Side-chain swaps in an antibody Fv modelled against a DUF427 domain-containing protein

The binder covered a surface of the DUF427 domain-containing protein made of strands, their adjoining loops and a short helical stretch, where acidic, basic and amide side chains lay among leucine and proline residues. All structures and binding changes described here were predicted by computation, and none was observed in an experiment.

Target sequence: MAKAMWNGQTVAESESFETVEGNIYFPEESVKREFLRPSSTSSSCPWKGQARYFTLLVDGQENPDAAWYYPDPKPAARSVKHHIAFWRGVEVSK

Starting Fv: VH: QVQLPESGPRLVKPSETLSLTCSVSGESFKKSEVLYTWIRQHPGKGLEWIGNIAGSGRTIYSPSLKTRLTISIDTSKNQFYLRLNSATAADTAVYYCARRVIQVDDDTGTPQYREVWGQGTTVTVSS VL: DIVMTQSPLSLPVTPGEPASISCRSSQSLSSSGGYSYLDWYLQKPGQSPQLLIYLASNRASGVPDRFSGSGSGTYFTLKISRVEAEDVGVYYCMQSLNGPRTFGQGTKVEIK

This is the structural model for those sequences.
């Protein structure tokens, strides 16, 4: 069971997940969407493709770009499509 | 225009409970976007944060007041409350309520704060 | 508790001149993403506090651009580029990092 927590709330929890480069990727349906807000931030990975980000907003506190995902991953990273990962102080455990 | 008037008894006897209500007017917000706060200011002193309550009902309290403090919300009345048990003269202060709304720009994802404070009400704890 | 220490505590000013107030925290207020959870407030005489700056450097709606905030980690500065008579009052910094919030002790700004 993987779990992501921030600001005292569970933002994602799933028995099913992917692990890539030590990061846990949660199925998008396991993420609480009320805590996600769009972000214009993007980044590029040579073998995963272009990452997009979400800002977390939980109980009146924001964490900009604290979640990322690959909407159209390159073939070597197809396993993370439809998955979301967390960083920037989000507590992730298995 | 958003208004946050505080109300409640202005004189409280020692050992009794200090109770205040903050009435919130204006538009409603999603639970994740809003935070309600109580602050006080002792005579001639600076601001002291008391605690807050989120739209979810989750609270955080000042450690020095935590054992006497309850903050609650009634969304049907658009009110949130401060209850401070076992009042002493040291609780004499002006009490403020405040609402913070954080809205994230749909295009850029950047947060924008909007914060409104009540006018403050003086509570005196005296025999 | 995160202790917030302001300097100076009293700041006499002349209208038209710049002013600067500092705020130090006992712990870093920076997130791993580079944001600093530090806000500035002004309490004008006889009024409730009002938010001036949030996240160290963002002006709140309606706040004049003569006000600016900067800093990161444990040291933050509020600057007024050209003080006006309406800027008198007590300025507070406040940390909003996880958990209980705390205010600085305040800086009283008044006309000389």
């Amino acid at each position: 069971m993987a779990k992501a927590m921030w600001n005292g709330q569970t933002v994602a929890e799933s028995e099913s997940f992917e692990t890539v480069e030590g990061n846990i990727y949660f199925p998008e349906e396991s993420v609480k969407r009320e805590f996600l807000r769009p972000s214009s931030t993007s980044s590029s990975c040579p073998w995963k493709g272009q990452a997009r980000y979400f800002t977390l907003l939980v109980d009146g506190q924001e964490n900009p770009d604290a979640a990322w995902y690959y909407p159209d991953p390159k073939p070597a990273a197809r396993s993370v499509k439809h998955h979301i990962a967390f960083w920037r102080g989000v507590e992730v455990s298995k | 225009q958003v208004q946050l008037p505080e109300s409640g008894p202005r004189l409280v006897k020692p050992s009794e409970t200090l109770s205040l209500t903050c009435s919130v007017s204006g538009e409603s917000f999603k639970k994740s976007e809003v935070l309600y706060t109580w602050i006080r200011q002792h005579p001639g002193k600076g601001l002291e944060w008391i605690g807050n309550i989120a739209g979810s009902g989750r609270t955080i309290y000042s450690p020095s007041l935590k054992t006497r403090l309850t903050i609650s919300i009634d969304t049907s009345k658009n009110q949130f409350y401060l209850r401070l048990n076992s009042a002493t003269a040291a609780d004499t202060a002006v009490y403020y309520c405040a609402r913070r709304v954080i809205q994230v720009d749909d295009d850029t994802g950047t947060p924008q704060y909007r914060e409104v404070w009540g006018q403050g009400t003086t509570v005196t704890v005296s025999s | 508790d995160i202790v917030m220490t302001q300097s100076p505590l009293s700041l006499p000013v002349t209208p038209g001149e710049p002013a600067s107030i500092s705020c130090r925290s006992s712990q870093s207020l920076s997130s791993s993403g580079g944001y600093s959870y530090l806000d500035w407030y002004l309490q004008k005489p006889g009024q409730s506090p009002q938010l001036l700056i949030y996240l160290a450097s963002n002006r709140a709606s309606g706040v004049p651009d003569r006000f600016s905030g900067s800093g990161s980690g444990t040291y933050f500065t509020l600057k007024i580029s050209r003080v006006e008579a309406e800027d008198v009052g007590v300025y507070y910094c406040m940390q909003s990092l996880n958990g209980p919030r705390t205010f600085g002790q305040g800086t009283k700004v008044e006309i000389k």

Binder residues are marked HC (heavy chain) or LC (light chain) and numbered sequentially along each chain, not by an antibody scheme. Residues without a chain label belong to the target. Each design was built on and compared with the baseline, the best design up to that point.

For binding to the target, HC I102F in CDR-H3 was predicted to be detrimental. The isoleucine had rested against L57, G60, Q61 and E62, whereas the phenylalanine kept only L57 and E62. HC V104 gained contact with P38, but HC T108 lost its backbone hydrogen bond to S40 and HC P111 its packing against E62. The larger, flat ring probably fitted less well and displaced the loop.

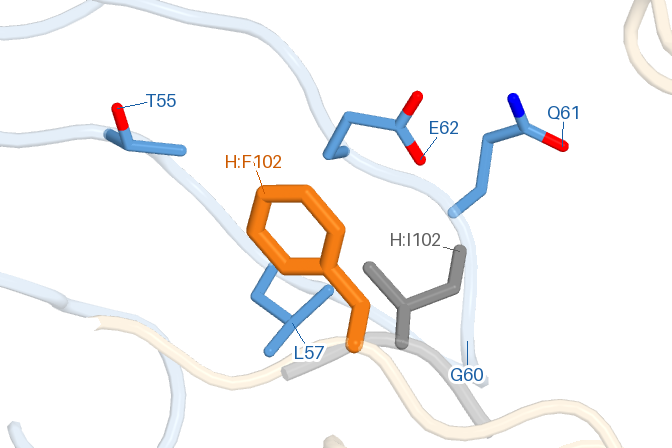
HC I102F is shown with target T55, L57, G60, Q61 and E62, with the old side chain gray, the new one orange and target residues blue. The close-ups each come from a single predicted structure, whose polar contacts are dashed; the text follows the consensus of the predictions, so the two can differ.

For HC K30Y in CDR-H1, the predicted outcome was a large loss of affinity. The lysine had lain near the like charge of R37, so removing it might have seemed helpful. The variant could not be placed reliably on the target, however, and the contacts did not explain the loss.

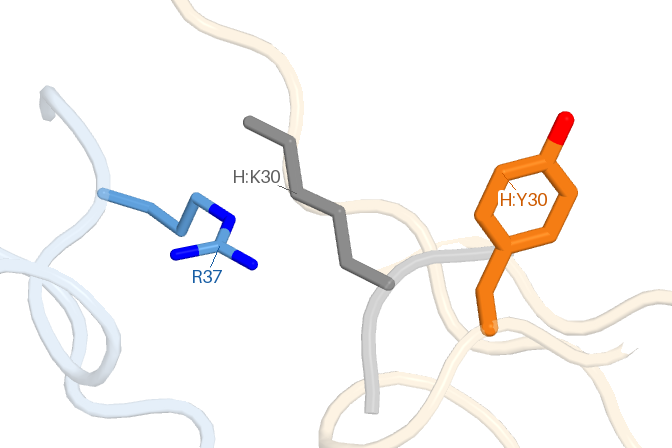
HC K30Y is laid onto the earlier design's pose, beside target R37.

When HC S32A was introduced in CDR-H1, the computed verdict for binding was severe impairment. The serine had hydrogen-bonded to R37 and the E34 backbone, while its own backbone bonded to that of G60. No dependable pose emerged with alanine, which lacks a hydroxyl, suggesting that this small polar group helped anchor the loop.

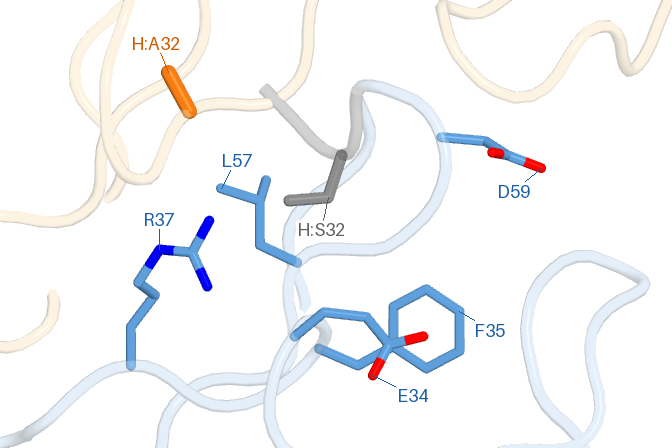
HC S32A is superimposed on the earlier design's pose, with target E34, F35, R37, L57 and D59.

The binder bearing HC R58K in CDR-H2 was expected to engage the target less tightly than the baseline. Like arginine, lysine bonded to the N7 backbone and lay against D59. It added a hydrogen bond to the N7 side chain but lacked the salt bridge with D59. Positive charge alone seemed insufficient, perhaps because lysine has neither the reach nor the broad guanidinium group of arginine.

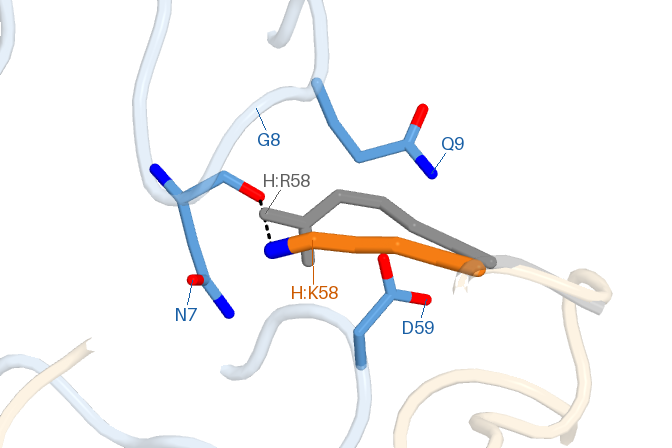
HC R58K is shown with target N7, G8, Q9 and D59.

Benchmarked against the baseline, the HC D105S design ranked about equally for predicted binding. Aspartate and serine both merely grazed P38, so the charge at this CDR-H3 position appeared to matter little.

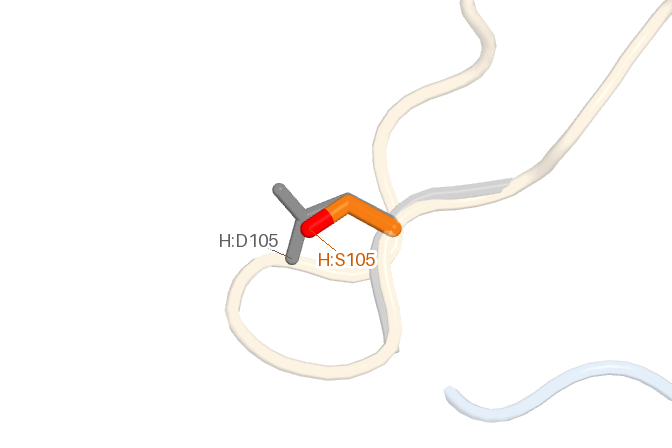
HC D105S is shown with no target residue close enough to be drawn.

HC S32I was detrimental to modelled binding, though less so than alanine had been. Isoleucine cannot make the serine's side-chain hydrogen bonds near E34 and R37, and this design's placement was also uncertain. With both a smaller and a larger nonpolar residue faring worse, the missing hydroxyl was the likely common cause.

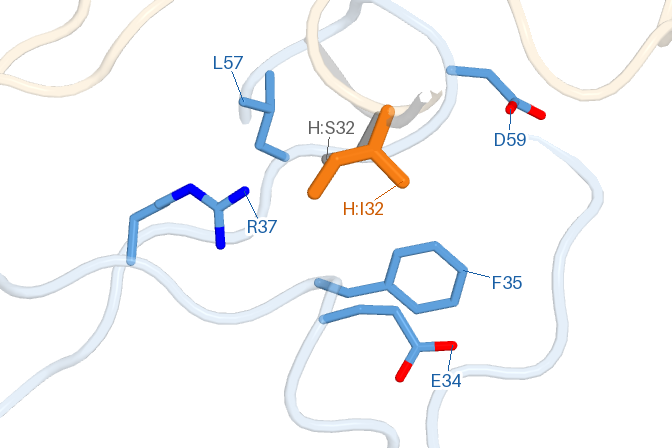
HC S32I is shown with target E34, F35, R37, L57 and D59.

The prediction for HC S56N in CDR-H2 was a large loss of affinity. The serine had formed a hydrogen bond to D59, and the asparagine design had no trustworthy bound arrangement. An amide can also bond to a carboxylate, so the difficulty may have been its greater size or different geometry.

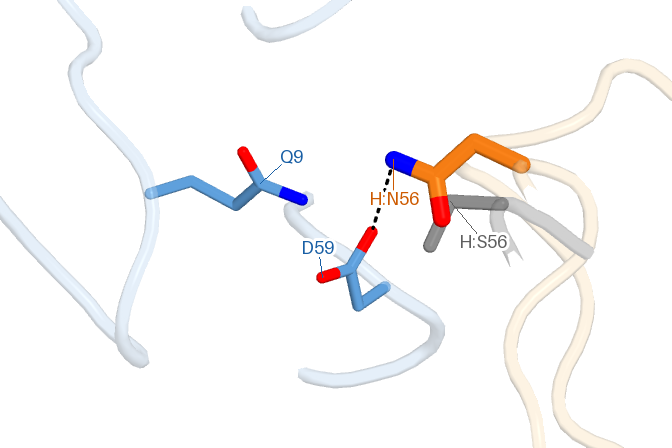
HC S56N is shown with target Q9 and D59.

With LC S31R introduced in CDR-L1, the computed verdict for binding was improvement. The serine had made no lasting contact, whereas the arginine reached R88 and packed against it. Despite their like charges, arginines can stack through their flat ends or lie side by side, which may have supplied the gain. Elsewhere, HC R58 gained contact with G8, while hydrogen bonds from HC S32 to the E34 backbone and from LC S32 to the G89 backbone were lost. This design became the baseline.

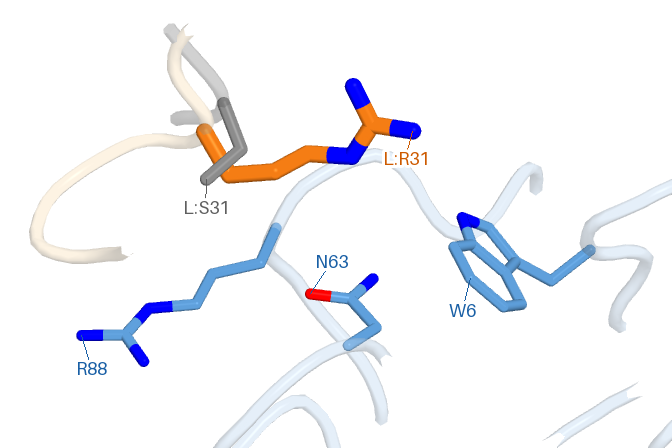
LC S31R is shown with target W6, N63 and R88.

The binder carrying HC V34R in CDR-H1 was predicted to hold the target about as tightly as the baseline. Like valine, arginine only skirted D59 and G60, and HC R58 lost its contact with G8. The added charge formed no salt bridge with D59, and the swap was not kept.

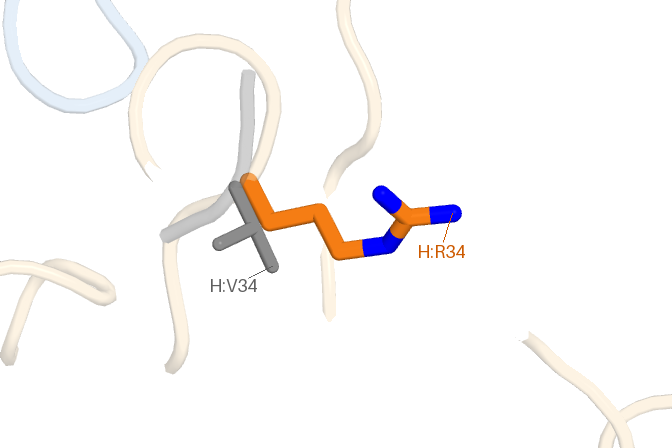
HC V34R is shown with no target residue near enough to appear.

Set against the baseline, the HC R58Y design ranked far lower for computed binding. The arginine had packed against G8 in the baseline, and the tyrosine design could not be positioned with confidence. Together with the lysine result, this suggested that a long, flexible cation suited the site better than a rigid, neutral ring, with arginine preferred.

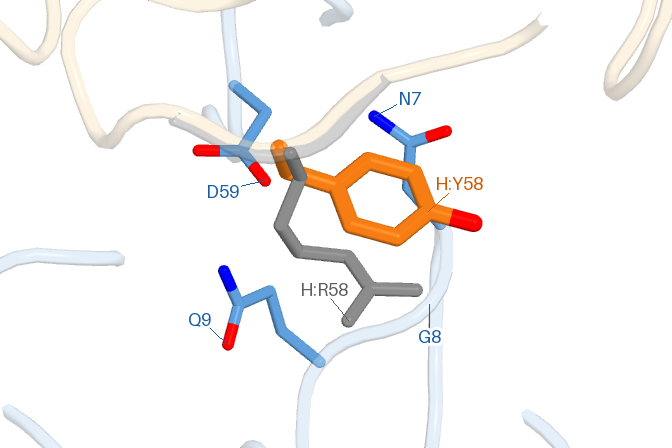
HC R58Y is overlaid on the earlier design's pose, with target N7, G8, Q9 and D59.

For predicted binding, HC D107E in CDR-H3 was essentially neutral. The aspartate had brushed S40, and the longer glutamate made no persistent contact, as might be expected of a position facing solvent.

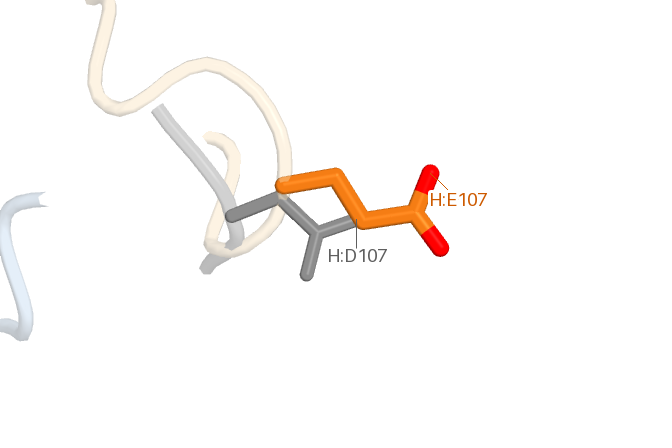
HC D107E is shown with no target residue within drawing range.

For HC D106G, the predicted outcome was little change in affinity. Contact with P38 was marginal before and after. HC E33 gained packing against L57, while HC G109 lost its backbone hydrogen bond to T55. Like its acidic neighbors in CDR-H3, this aspartate seemed to contribute little, and the baseline stayed unchanged.

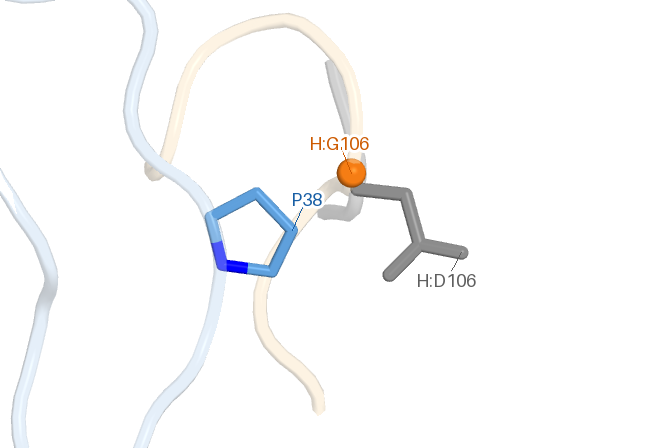
HC D106G is shown with target P38.

When HC P111T was introduced in CDR-H3, the modelled verdict for binding was a large improvement. Proline had simply packed against E62, whereas threonine kept that packing and added a hydrogen bond to it. Threonine brings a hydroxyl and a backbone NH, donors that suit a carboxylate and that proline lacks.

Other contacts shifted too. HC V104 traded T55 for P38, LC R31 reached G89 and LC L55 met P64, while HC I102 left G60 and HC G109 lost its backbone bond to T55. The benefit may therefore have come both from the new hydrogen bond and from a loop freed of proline's constraint. The swap was carried forward alongside LC S31R.

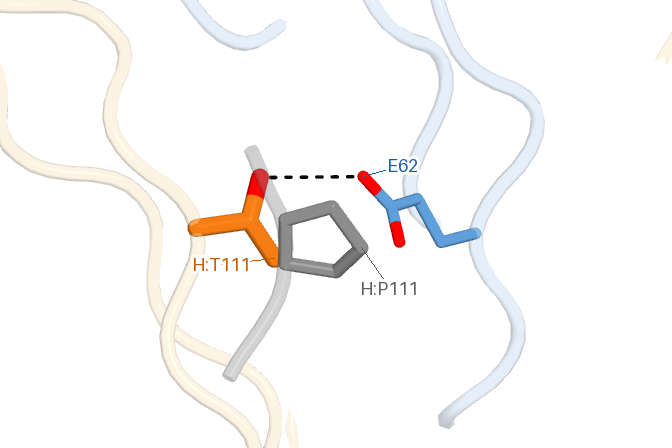
HC P111T is shown with target E62.

The binder bearing HC E33D in CDR-H1 was expected to engage the target about as tightly as the baseline. The glutamate, salt-bridged to R37 at the start, by now made only glancing contact with R37, L57 and G60. Aspartate formed the salt bridge and packed against L57, but HC S32 lost its bond to R37 and HC T111 its packing against E62. Gains and losses may have cancelled, and glutamate was retained.

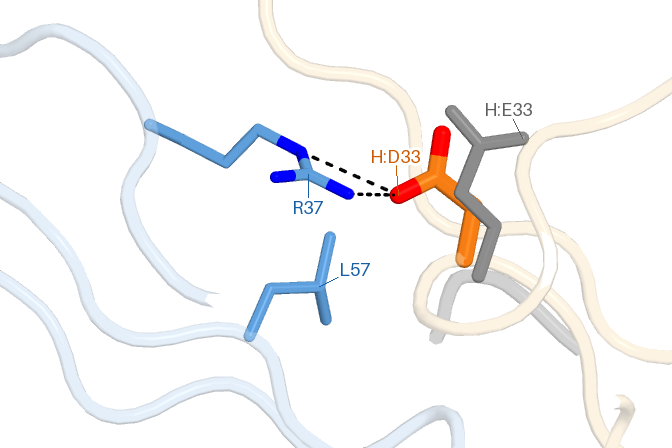
HC E33D is shown with target R37 and L57.

Compared with the baseline, the HC T108M design ranked about level for predicted binding. Both side chains at this CDR-H3 position scarcely reached S40, so the longer, hydrophobic methionine apparently found nothing to bury itself against. LC N98 gained a hydrogen bond to Q61 without evident benefit, and the swap was not adopted.

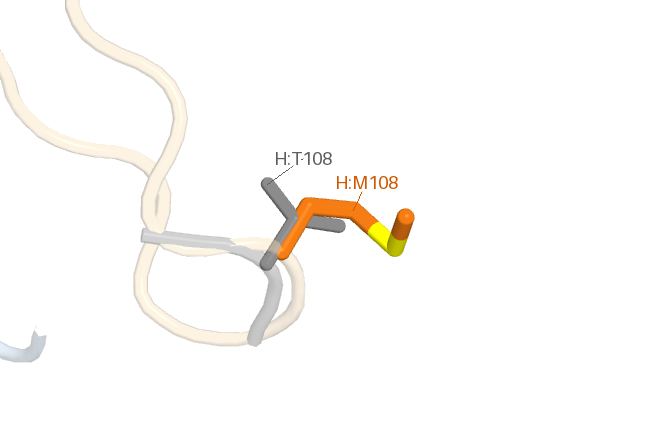
HC T108M is shown with no target residue close enough to include.

For binding to the target, HC G109A in CDR-H3 was computed to be beneficial. Glycine had hardly met P38 and S39, whereas alanine settled against both. Its methyl group plausibly filled a small gap and may also have stiffened the loop. HC E33 regained its salt bridge with R37, and HC T111 lost its packing against E62. This design became the baseline.

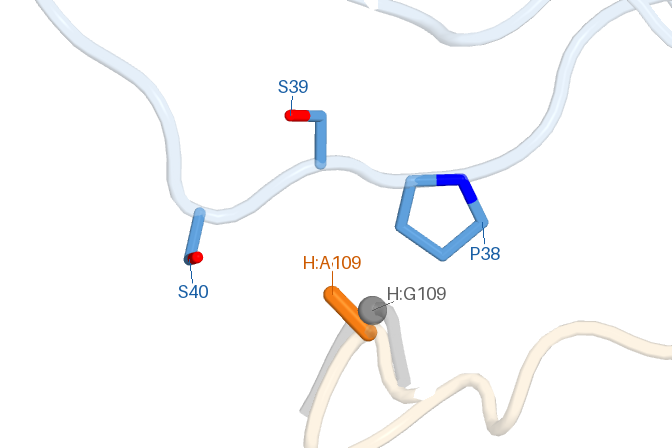
HC G109A is shown with target P38, S39 and S40.

The prediction for LC Y37F in CDR-L1 was no appreciable change in affinity. Tyrosine had lain against Q61 and hydrogen-bonded to the E62 backbone. Phenylalanine gave up that bond but kept Q61 and added contact with W6, which may have compensated. The tyrosine stayed.

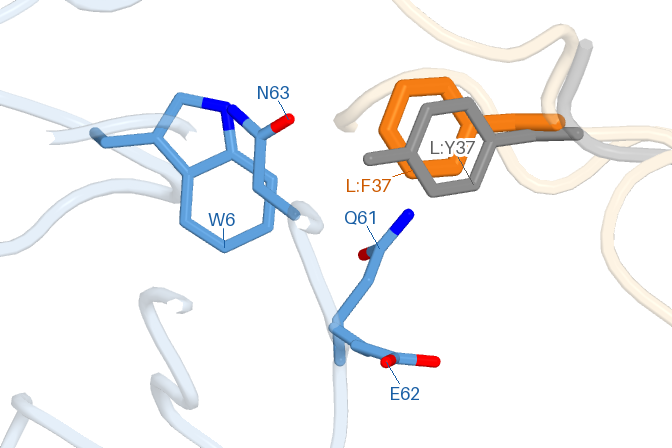
LC Y37F is shown with target W6, Q61, E62 and N63.

The best design overall combined LC S31R, HC P111T and HC G109A. It ranked far above the starting Fv for predicted binding, and its interface was modelled with confidence.

Final Fv: VH: QVQLPESGPRLVKPSETLSLTCSVSGESFKKSEVLYTWIRQHPGKGLEWIGNIAGSGRTIYSPSLKTRLTISIDTSKNQFYLRLNSATAADTAVYYCARRVIQVDDDTATTQYREVWGQGTTVTVSS VL: DIVMTQSPLSLPVTPGEPASISCRSSQSLSRSGGYSYLDWYLQKPGQSPQLLIYLASNRASGVPDRFSGSGSGTYFTLKISRVEAEDVGVYYCMQSLNGPRTFGQGTKVEIK

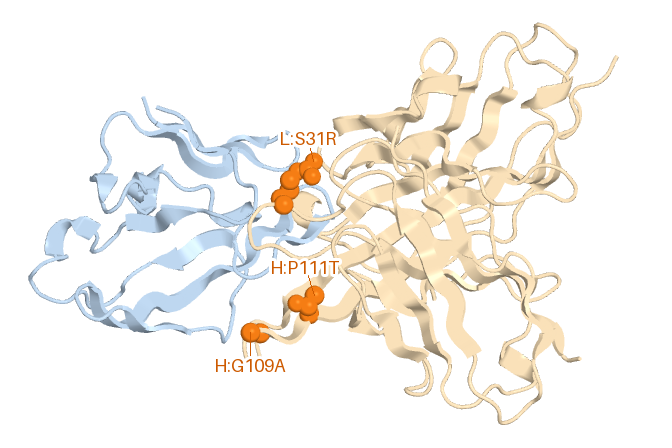
The whole final complex is shown with the target pale blue, the binder pale orange and the side chains that differ from the start as orange spheres.

Overall, the predictions favored a binder that surrounded the target's Q61 and E62 with hydrogen-bond donors and close packing. HC T111 and HC Y113 bonded to E62, while LC N98, LC R101 and the backbone of LC S96 bonded to Q61. Beside them, the branched aliphatic HC I102 covered L57, Q61 and E62, and either tyrosine or phenylalanine served at LC 37. Toward the edges, the predictions preferred alanine at HC 109, against P38 and S39, and a long arginine at LC 31, which first reached R88 and lay against G89 in the final model.

The predictions also favored keeping small hydroxyl side chains at HC 32, facing E34 and R37, and at HC 56, facing D59, along with arginine at HC 58 near N7 and G8. They argued against nonpolar residues at HC 32, asparagine at HC 56, lysine or tyrosine at HC 58, phenylalanine at HC 102 and, for unexplained reasons, tyrosine in place of lysine at HC 30. Either acidic residue was tolerated at HC 33, and the swaps at HC 34 and HC 105 to 108, which stayed on the fringe of the interface, offered no predicted gain in affinity.